Student: The target is an enoyl-CoA hydratase/isomerase family protein from Actinomycetes.

Target sequence: MTIEEMNMPEPDLPERSLDDTIRPTGFQSIRVSRAGTVATIRLLPEDGALAPENTDRPVTMFAQHKELGVAVEWLARDESTRVIVLTGADDAFVVPSPTRSWTLNDLAPSEDWALMQGLRQTLTAILDADTPVIARVNGDAIGYGSSLVYACDFVVAAEDALIADHHLGMGDLPYGRADFGFVPGDGGSVFVPLHMPPAMAREYLMLARSWSTTELAAAGVINYAVPQDRLDETVETLITGLLRRPRYALAWTKRVLNQPFRQRFTDGYEAGIAYEMLNIYQRRAEIHR

Starting minibinder: MRRNVMTYREFHRGFFRLVERFVERADAEGGEVTLEQFEDLLRQYRELEREFRESQRRARRRR

Predicted complex (target, then binder):
Amino acid sequence: MTIEEMNMPEPDLPERSLDDTIRPTGFQSIRVSRAGTVATIRLLPEDGALAPENTDRPVTMFAQHKELGVAVEWLARDESTRVIVLTGADDAFVVPSPTRSWTLNDLAPSEDWALMQGLRQTLTAILDADTPVIARVNGDAIGYGSSLVYACDFVVAAEDALIADHHLGMGDLPYGRADFGFVPGDGGSVFVPLHMPPAMAREYLMLARSWSTTELAAAGVINYAVPQDRLDETVETLITGLLRRPRYALAWTKRVLNQPFRQRFTDGYEAGIAYEMLNIYQRRAEIHR
Amino acid sequence: MRRNVMTYREFHRGFFRLVERFVERADAEGGEVTLEQFEDLLRQYRELEREFRESQRRARRRR
């Protein structure tokens, strides 16, 4: 790397920084924007997106599980993008819709499978991206939202956000229901033990225990917990630090750091999916007695 | 001789494939999961787990 490469402020790109012919189109569940060399992916709340044709349940989460991975892969290959910020589009980061009346037991087997495979692709894309990914946890990050947070390279959270896994929450956590009780196969069983000591990870997943983001930051589980009105400033400071680094040295450092994480993900994610599907089928078999 | 110790990774990948095949079968049969279908899946899982444990025991005896 030359001194000129280290000091270049921005690539000499066309005024339109993304080519429409290479840009994925038709995102239903996310919005992507760019400011300079920083791309922001905003996660739309689950609302009413149509489910696959053989169901009348709207599933924004299905689209988001797939679309997010596509977006990260695209942006990580885009030479004008130096940092990716992932954040919620409104009050939450990612939560189950408050109007959702269905559980995993209500989906067809292929729908449950597709949901889990789409998320696998997204989590893989974040781990493999040469571009740093910052989770800007602007609000609650629940279940899949928690798994997504812990897949990112850096986590900056609002002090009043809840980061938790509700799979075994049984109604004890917000967003949990007494009729839940599923193996957390959406990445939580892999990523949580990589960020927390084993004792915390067991409470987090097996008892649906939550800690404040301030407690998580103090424990070294996430990078920062700050008041809402300091969230953007804190993220901007982190971005500035990342942009001062030589691009390829930073990217290759991430690759080295992620080797053990990638091995653990490969080993554990398939097991998590398989046990969650077995759990779903066990629950369905009991219903159809 | 063949590699004859099934690792945890190989066991879990086999289980994952077993579930994948079950999903495909359930879809072909209308998408429902009956008690009989679940019991068959559980039996196949237990057979795979038994094979894994047998593999581990054989590896320990060779030491």

All structures and binding effects here are predictions from modelled interfaces, not measurements.

Would proline in place of the binder's Leu35, with tyrosine in place of Phe38, be predicted to mature affinity?

Tutor: Yes, predicted affinity improves, and both carry forward. In the binder's second helix, Leu35 only grazes target Ala285, whereas Pro35 rests against target His288 and Arg289, and neighbouring Thr34 also reaches His288. Tyr38 keeps phenylalanine's target partners: Leu278, Tyr281, Gln282 and Ala285. The added packing may help, though neither substitution is tested alone.

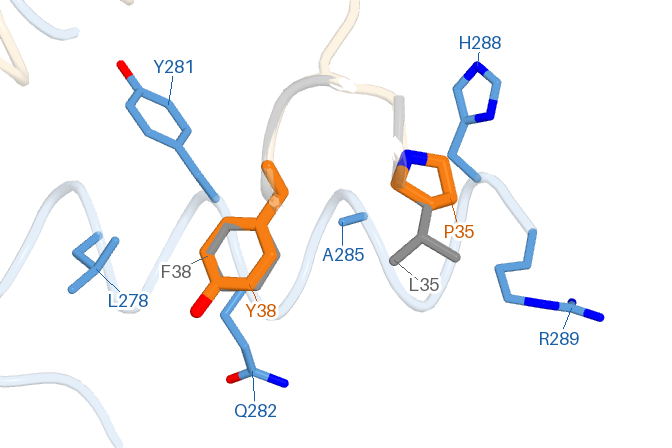
Binder Pro35 and Tyr38 near target Leu278, Tyr281 and His288, with old side chains gray, new ones orange and target residues blue. In every panel, a dashed line is a polar contact in that particular model; the text goes by what most predictions agree on, which may be fewer bonds.

Student: How does serine in place of His12, with tyrosine in place of Phe16, look for binding?

Tutor: Promising: predicted binding improves, making this the running best. In the first helix, Ser12 keeps histidine's contact with target Ala271 and adds hydrogen bonds to the backbone of Asp267 and Ala271. Tyr16 preserves the ring's packing against target Trp113, Glu270 and Ile273 while hydrogen bonding to Gln117 and Arg120. Both new hydroxyls seem to find polar partners without sacrificing packing.

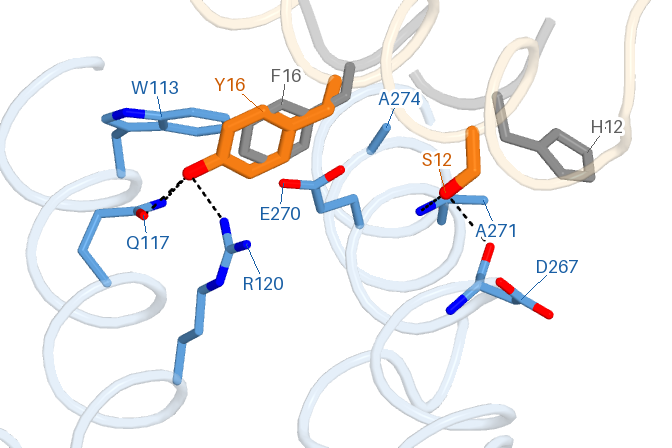
Binder Ser12 and Tyr16 with target Gln117, Arg120, Asp267 and Ala271.

Student: Is aspartate in place of Arg13, with leucine in place of Tyr38, expected to increase affinity?

Tutor: No; a decrease is expected. Arg13's salt bridge to target Glu270 gives way to two negative charges close together. Of tyrosine's target contacts, Leu38 retains only Tyr281, although binder Leu42 picks up Leu278. Repulsion and thinner packing could both contribute.

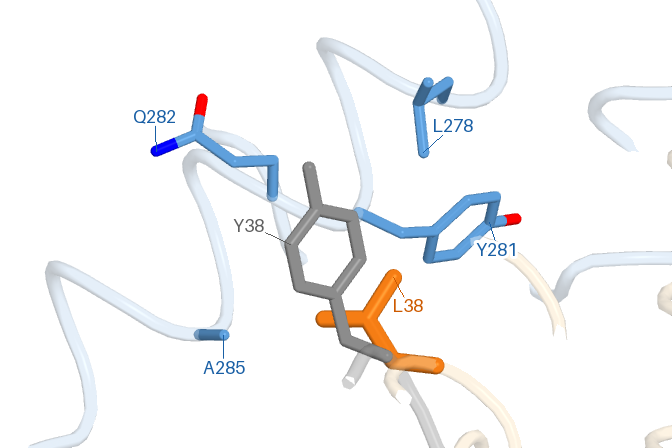
Leucine in place of binder Tyr38, beside target Leu278, Tyr281, Gln282 and Ala285.

Student: With isoleucine in place of Val19 and valine in place of Asp27, should we expect improvement?

Tutor: No, expect a decline. In the first helix, Ile19 meets the same target residues as valine: Trp113, Ala274 and Met277. Val27 still touches target Ser110, but its nonpolar side chain cannot make aspartate's hydrogen bond, a plausible cost. Binder Glu32 also loses its hold on target His288.

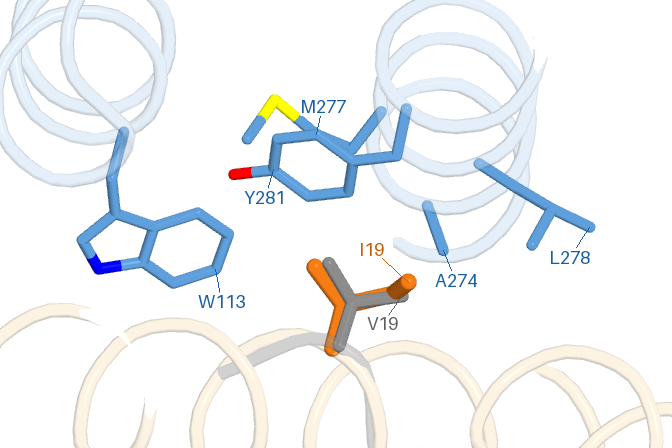
Isoleucine in place of binder Val19, near target Trp113, Ala274 and Met277.

Student: Is binding impaired by methionine in place of Tyr16 and phenylalanine in place of Val23?

Tutor: Yes, predicted binding is severely impaired. Met16 touches only target Glu270, giving up tyrosine's hydrogen bonds and its packing against Trp113 and Ile273. Phe23 leaves target Ser110 and reaches Asp112 and Met277. The losses at 16 may matter, or the rigid ring may fit poorly at 23.

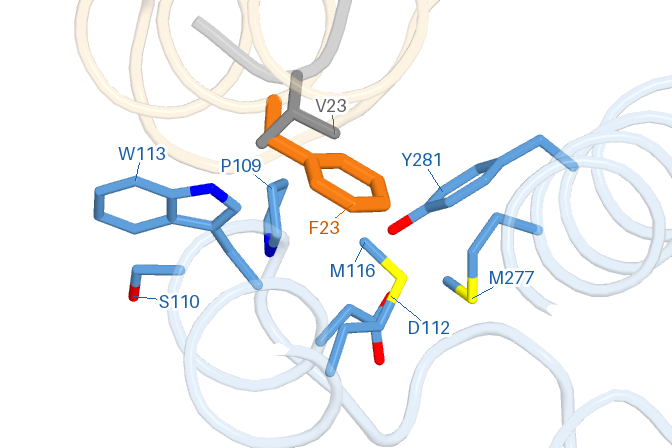
Phenylalanine in place of binder Val23, among target Pro109, Asp112, Trp113 and Met277.

Student: Could you say whether glutamine in place of Tyr8, with tyrosine in place of Leu41, is favourable?

Tutor: No, it is predicted to be strongly unfavourable. Gln8 largely loses tyrosine's contact with target Asp267. In the second helix, Tyr41 keeps target Leu278 and adds Tyr281, but binder Ser12 loses its bond to target Ala271, and Tyr16 leaves target Ile273. Perhaps the extra bulk disturbs how the first helix sits.

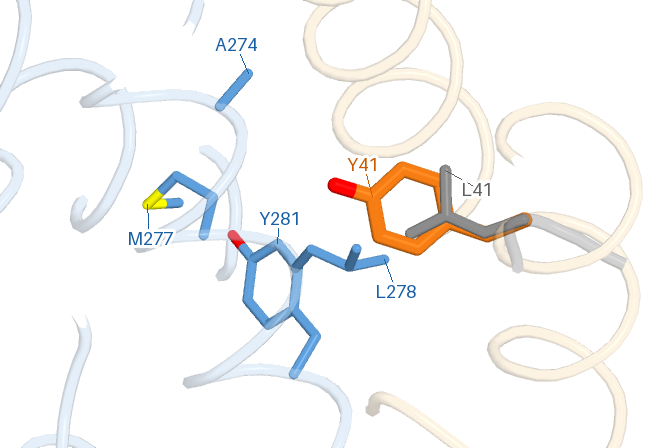
Tyrosine in place of binder Leu41, near target Leu278 and Tyr281.

Student: Would leucine in place of both Gly14 and Glu20, with methionine in place of Val23, mature affinity?

Tutor: Yes, predicted affinity rises, and all three join the running best. Met23 trades target Ser110 for Met277 while keeping Pro109, Trp113 and Tyr281. Leu20 lies against target Trp113 as glutamate did, and may suit that ring better. Position 14 has no stable target contact either way, though leucine favours a helix more than glycine does. Their contributions cannot be separated here.

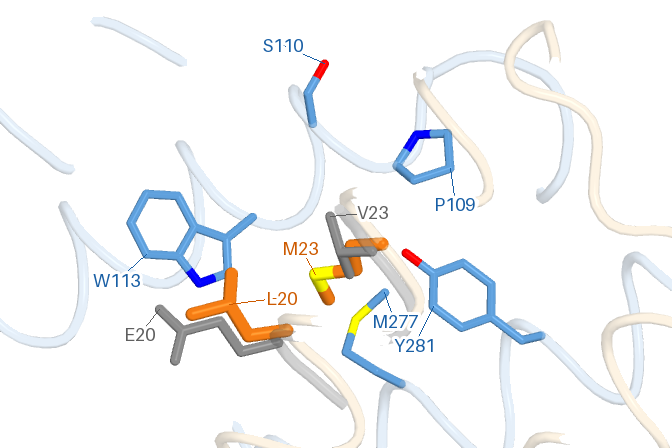
Binder Leu20 and Met23 with target Pro109, Trp113, Met277 and Tyr281.

Student: How does leucine in place of Tyr16, with serine in place of Leu20, look?

Tutor: Poor; modelled binding deteriorates. Leu16 adds contact with target Trp113 and Ala274 but cannot hydrogen bond to Gln117. Ser20 still touches target Trp113, though it offers that ring less nonpolar surface. Either loss could matter.

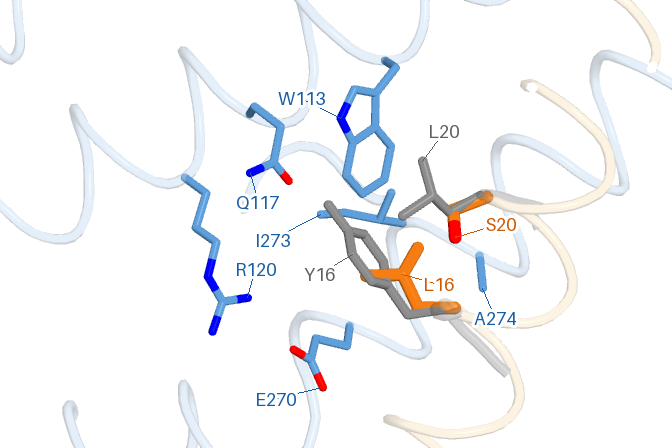
Binder Leu16 and Ser20 with target Trp113, Gln117 and Glu270.

Student: Are asparagine in place of Met23, glutamate in place of Asp27 and alanine in place of Pro35 expected to increase affinity?

Tutor: No; affinity is expected to fall. Asn23 hydrogen bonds to target Tyr281 and the Pro109 backbone, but abandons Trp113 and Met277. Glu27 lacks aspartate's bonds to target Ser110 here, and Ala35 loses target His288. The new polar contacts apparently do not repay these losses.

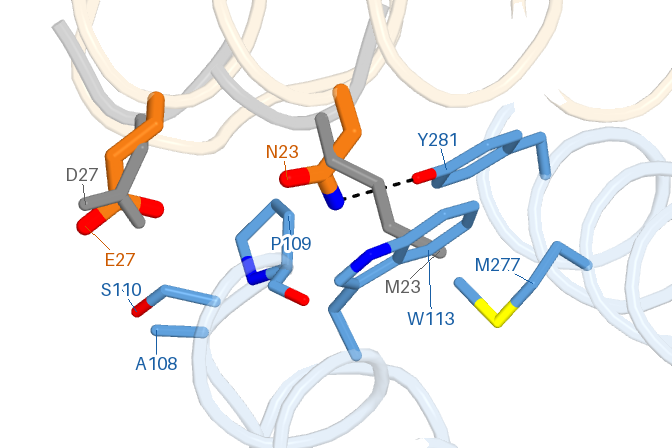
Binder Asn23 and Glu27 with target Pro109, Ser110 and Tyr281.

Student: If we introduce tryptophan in place of Phe11, tyrosine in place of Phe15 and glutamate in place of Leu41, should the binder improve?

Tutor: No, expect a steep decline. In the running best, Phe11 skims target Tyr275, Phe15 covers target Ala274, Tyr275 and Leu278, and Leu41 also meets Leu278. The variant cannot be placed reliably, so its contacts are unknown. Extra bulk and charge around this hydrophobic patch are possible causes.

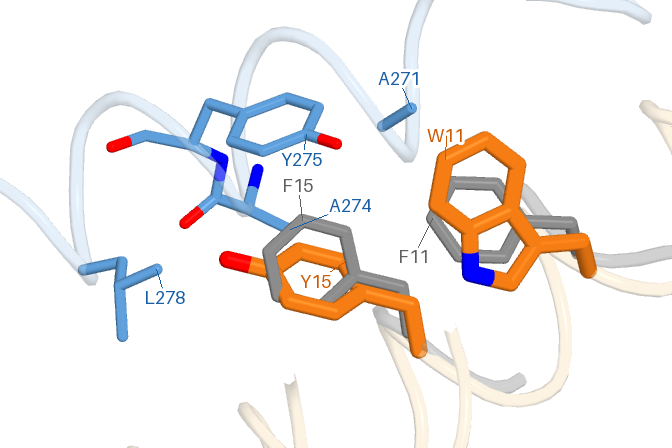
Binder Trp11 and Tyr15, laid onto the earlier design's pose, near target Ala274, Tyr275 and Leu278.

Student: Is binding impaired by lysine in place of Asp27 and valine in place of Pro35?

Tutor: Yes, greatly impaired in the prediction. Lys27 reverses the charge and scarcely reaches target Ser110, losing aspartate's hydrogen bonds. Val35 keeps target His288 and adds Ala285 and Arg289, yet binder Glu32 loses its bond to His288, and Ser12 its bond to target Ala271. Lost polar anchoring may outweigh the added packing.

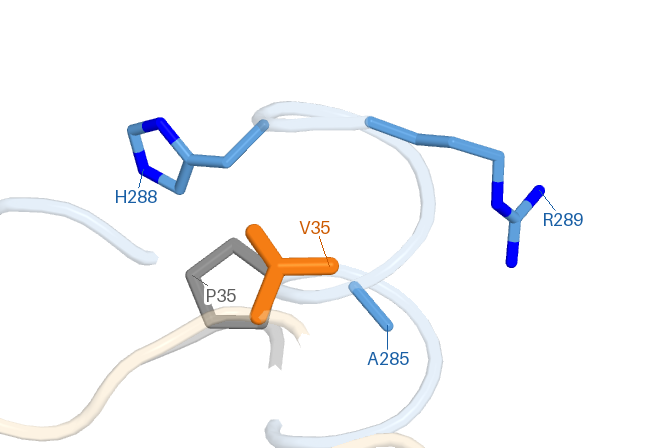
Valine in place of binder Pro35 near target Ala285, His288 and Arg289, with the old binder laid onto the new pose.

Student: Are tyrosine in place of Phe22, glutamate in place of Asp27 and isoleucine in place of Pro35 favourable?

Tutor: No, the prediction is very unfavourable. Tyr22 only brushes target Tyr281, where phenylalanine packed, and binder Met23 loses that ring too. Ile35 exchanges target His288 for Ala285 and Arg289. Glu27 preserves the bonds to target Ser110, which suggests the trouble lies at 22 or 35.

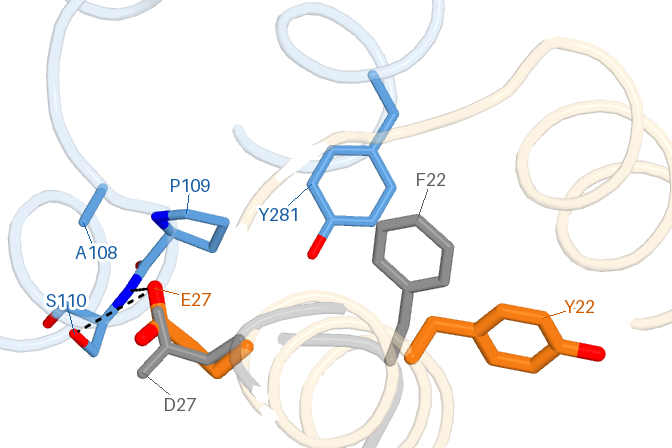
Binder Tyr22 and Glu27 with target Pro109, Ser110 and Tyr281.

Student: Would valine in place of Tyr16, phenylalanine in place of Val19 and leucine in place of Tyr38 mature affinity?

Tutor: No, predicted affinity stays about flat, so the running best stands. Val16 loses the bond to target Gln117, and Leu38 lets go of target Leu278 and Ala285. Phe19, however, extends valine's reach to target Trp113, Leu278 and Tyr281. Its larger ring may offset the two smaller side chains.

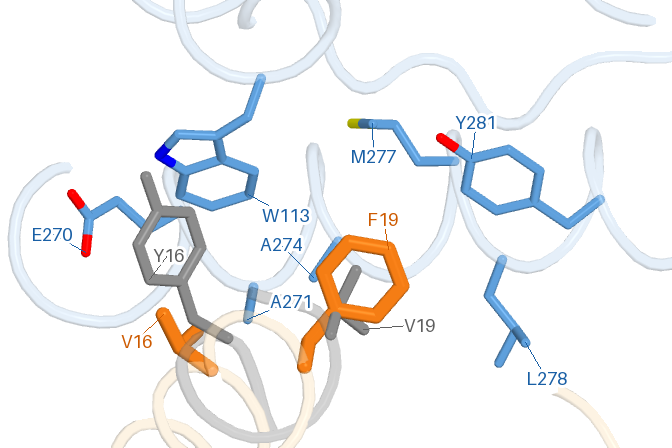
Binder Val16 and Phe19 with target Trp113, Glu270, Leu278 and Tyr281.

Student: How do aspartate in place of Asn4, glycine in place of Met23 and glutamate in place of Asp27 look?

Tutor: Unremarkable, with predicted binding essentially unchanged, and none is kept. Loop position 4 has no lasting target contact in either form. Gly23 sheds methionine's packing, while Glu27 keeps the bonds to target Ser110 and adds Pro109. Binder Val19 shifts from target Ala274 to Tyr281. Methionine seems dispensable in this setting.

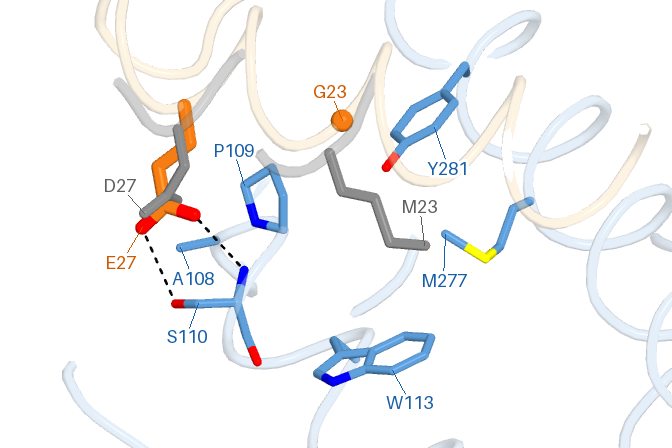
Binder Gly23 and Glu27 with target Pro109, Ser110 and Tyr281.

Student: Is phenylalanine in place of Tyr16, with glycine in place of Met23, expected to increase affinity?

Tutor: No; little change is expected, and the running best stays. Phe16 loses the bond to target Gln117 but keeps Glu270 and Ile273 and gains Trp113. Gly23 again contributes little contact, while binder Val19 picks up target Trp113 and Tyr281, possibly compensating. Tyrosine's hydroxyl appears not to be essential.

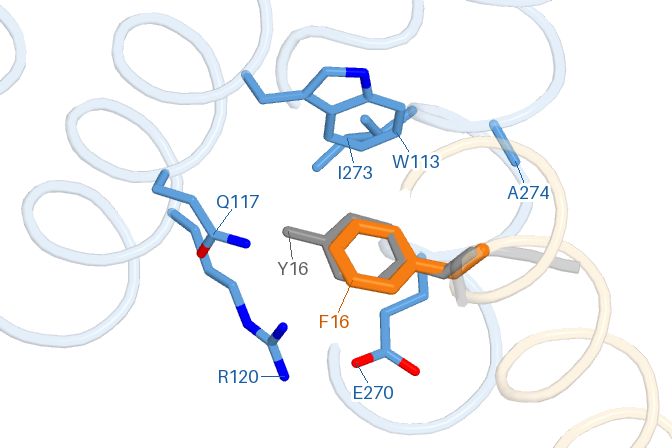
Phenylalanine in place of binder Tyr16, near target Trp113, Gln117, Glu270 and Ile273.

Student: With tryptophan in place of both Val19 and Pro35, should we expect improvement?

Tutor: No, expect a large drop. Val19 sits against target Ala274 and Met277, and Pro35 against target His288, but the variant yields no trustworthy arrangement to compare. Tryptophan may be too large at either site, though no contacts confirm that.

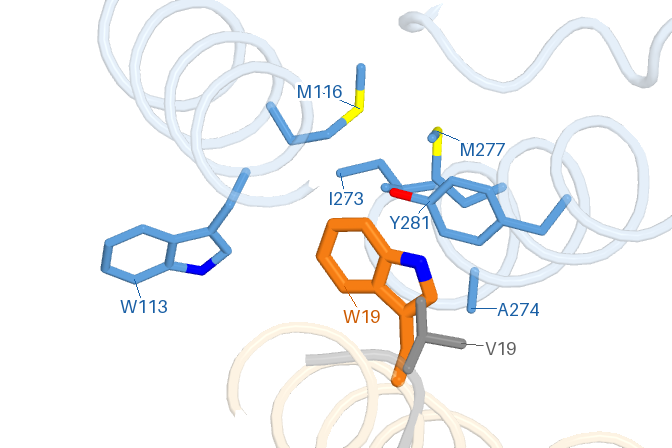
Tryptophan in place of binder Val19, with target Trp113, Ala274 and Met277.

Student: Is binding impaired by leucine in place of Phe15 and histidine in place of Met23?

Tutor: Yes, computed binding is much weaker. Leu15 keeps target Ala274 and Tyr275 but misses Leu278. His23 loses target Met277 and gains a hydrogen bond to Tyr281. Since glycine is tolerated at 23, lost methionine packing seems an insufficient explanation; the missing ring at 15 or an ill-suited polar ring at 23 is likelier.

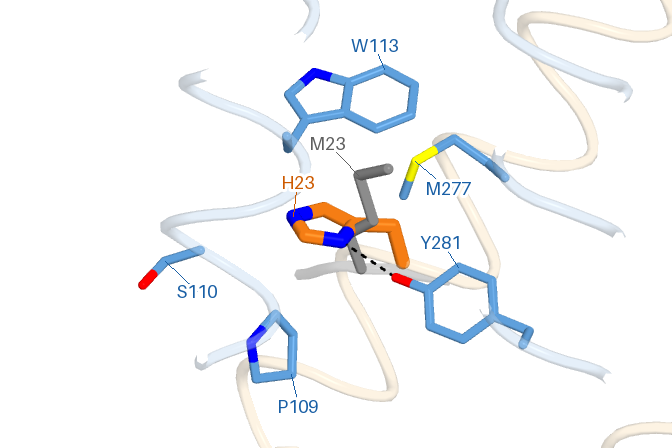
Histidine in place of binder Met23, among target Pro109, Trp113, Met277 and Tyr281.

Student: Which design comes out best overall?

Tutor: The one carrying Ser12, Leu14, Tyr16, Leu20, Met23, Pro35 and Tyr38. It is predicted to bind far better than the start, with a confidently modelled interface.

Final sequence: MRRNVMTYREFSRLFYRLVLRFMERADAEGGEVTPEQYEDLLRQYRELEREFRESQRRARRRR

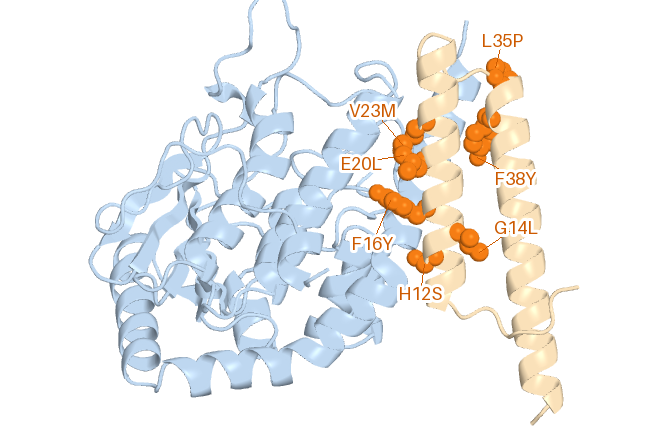
The final complex, with the target pale blue, the binder pale orange and side chains that differ from the start as orange spheres.

Student: What does this target want from a binder?

Tutor: The predictions favour hydrophobic cover over the target's Trp113, Ala274, Tyr275, Met277, Leu278 and Tyr281. The binder supplies it with aromatic rings at 15, 22, 38 and 45 and nonpolar side chains at 19, 20, 23 and 41. Some redistribution is tolerated: glycine can serve at 23, and phenylalanine at 19 alongside smaller residues at 16 and 38.

Around that core, they favour Arg9 and Arg13 opposite target Asp267 and Glu270, serine at 12 bonding to the target backbone, tyrosine or phenylalanine at 16, and an acid at 27 that bonds to target Ser110. Proline at 35 and the preceding loop hold target His288; every trial replacing that proline fares worse.

They disfavour combinations that put an acid at 13 or 41, extra bulk at 41, valine or lysine at 27, tryptophan at 19, or phenylalanine, histidine or asparagine at 23, as well as those replacing Phe15 or Phe22. Because every trial combines substitutions, each single-position preference remains an inference.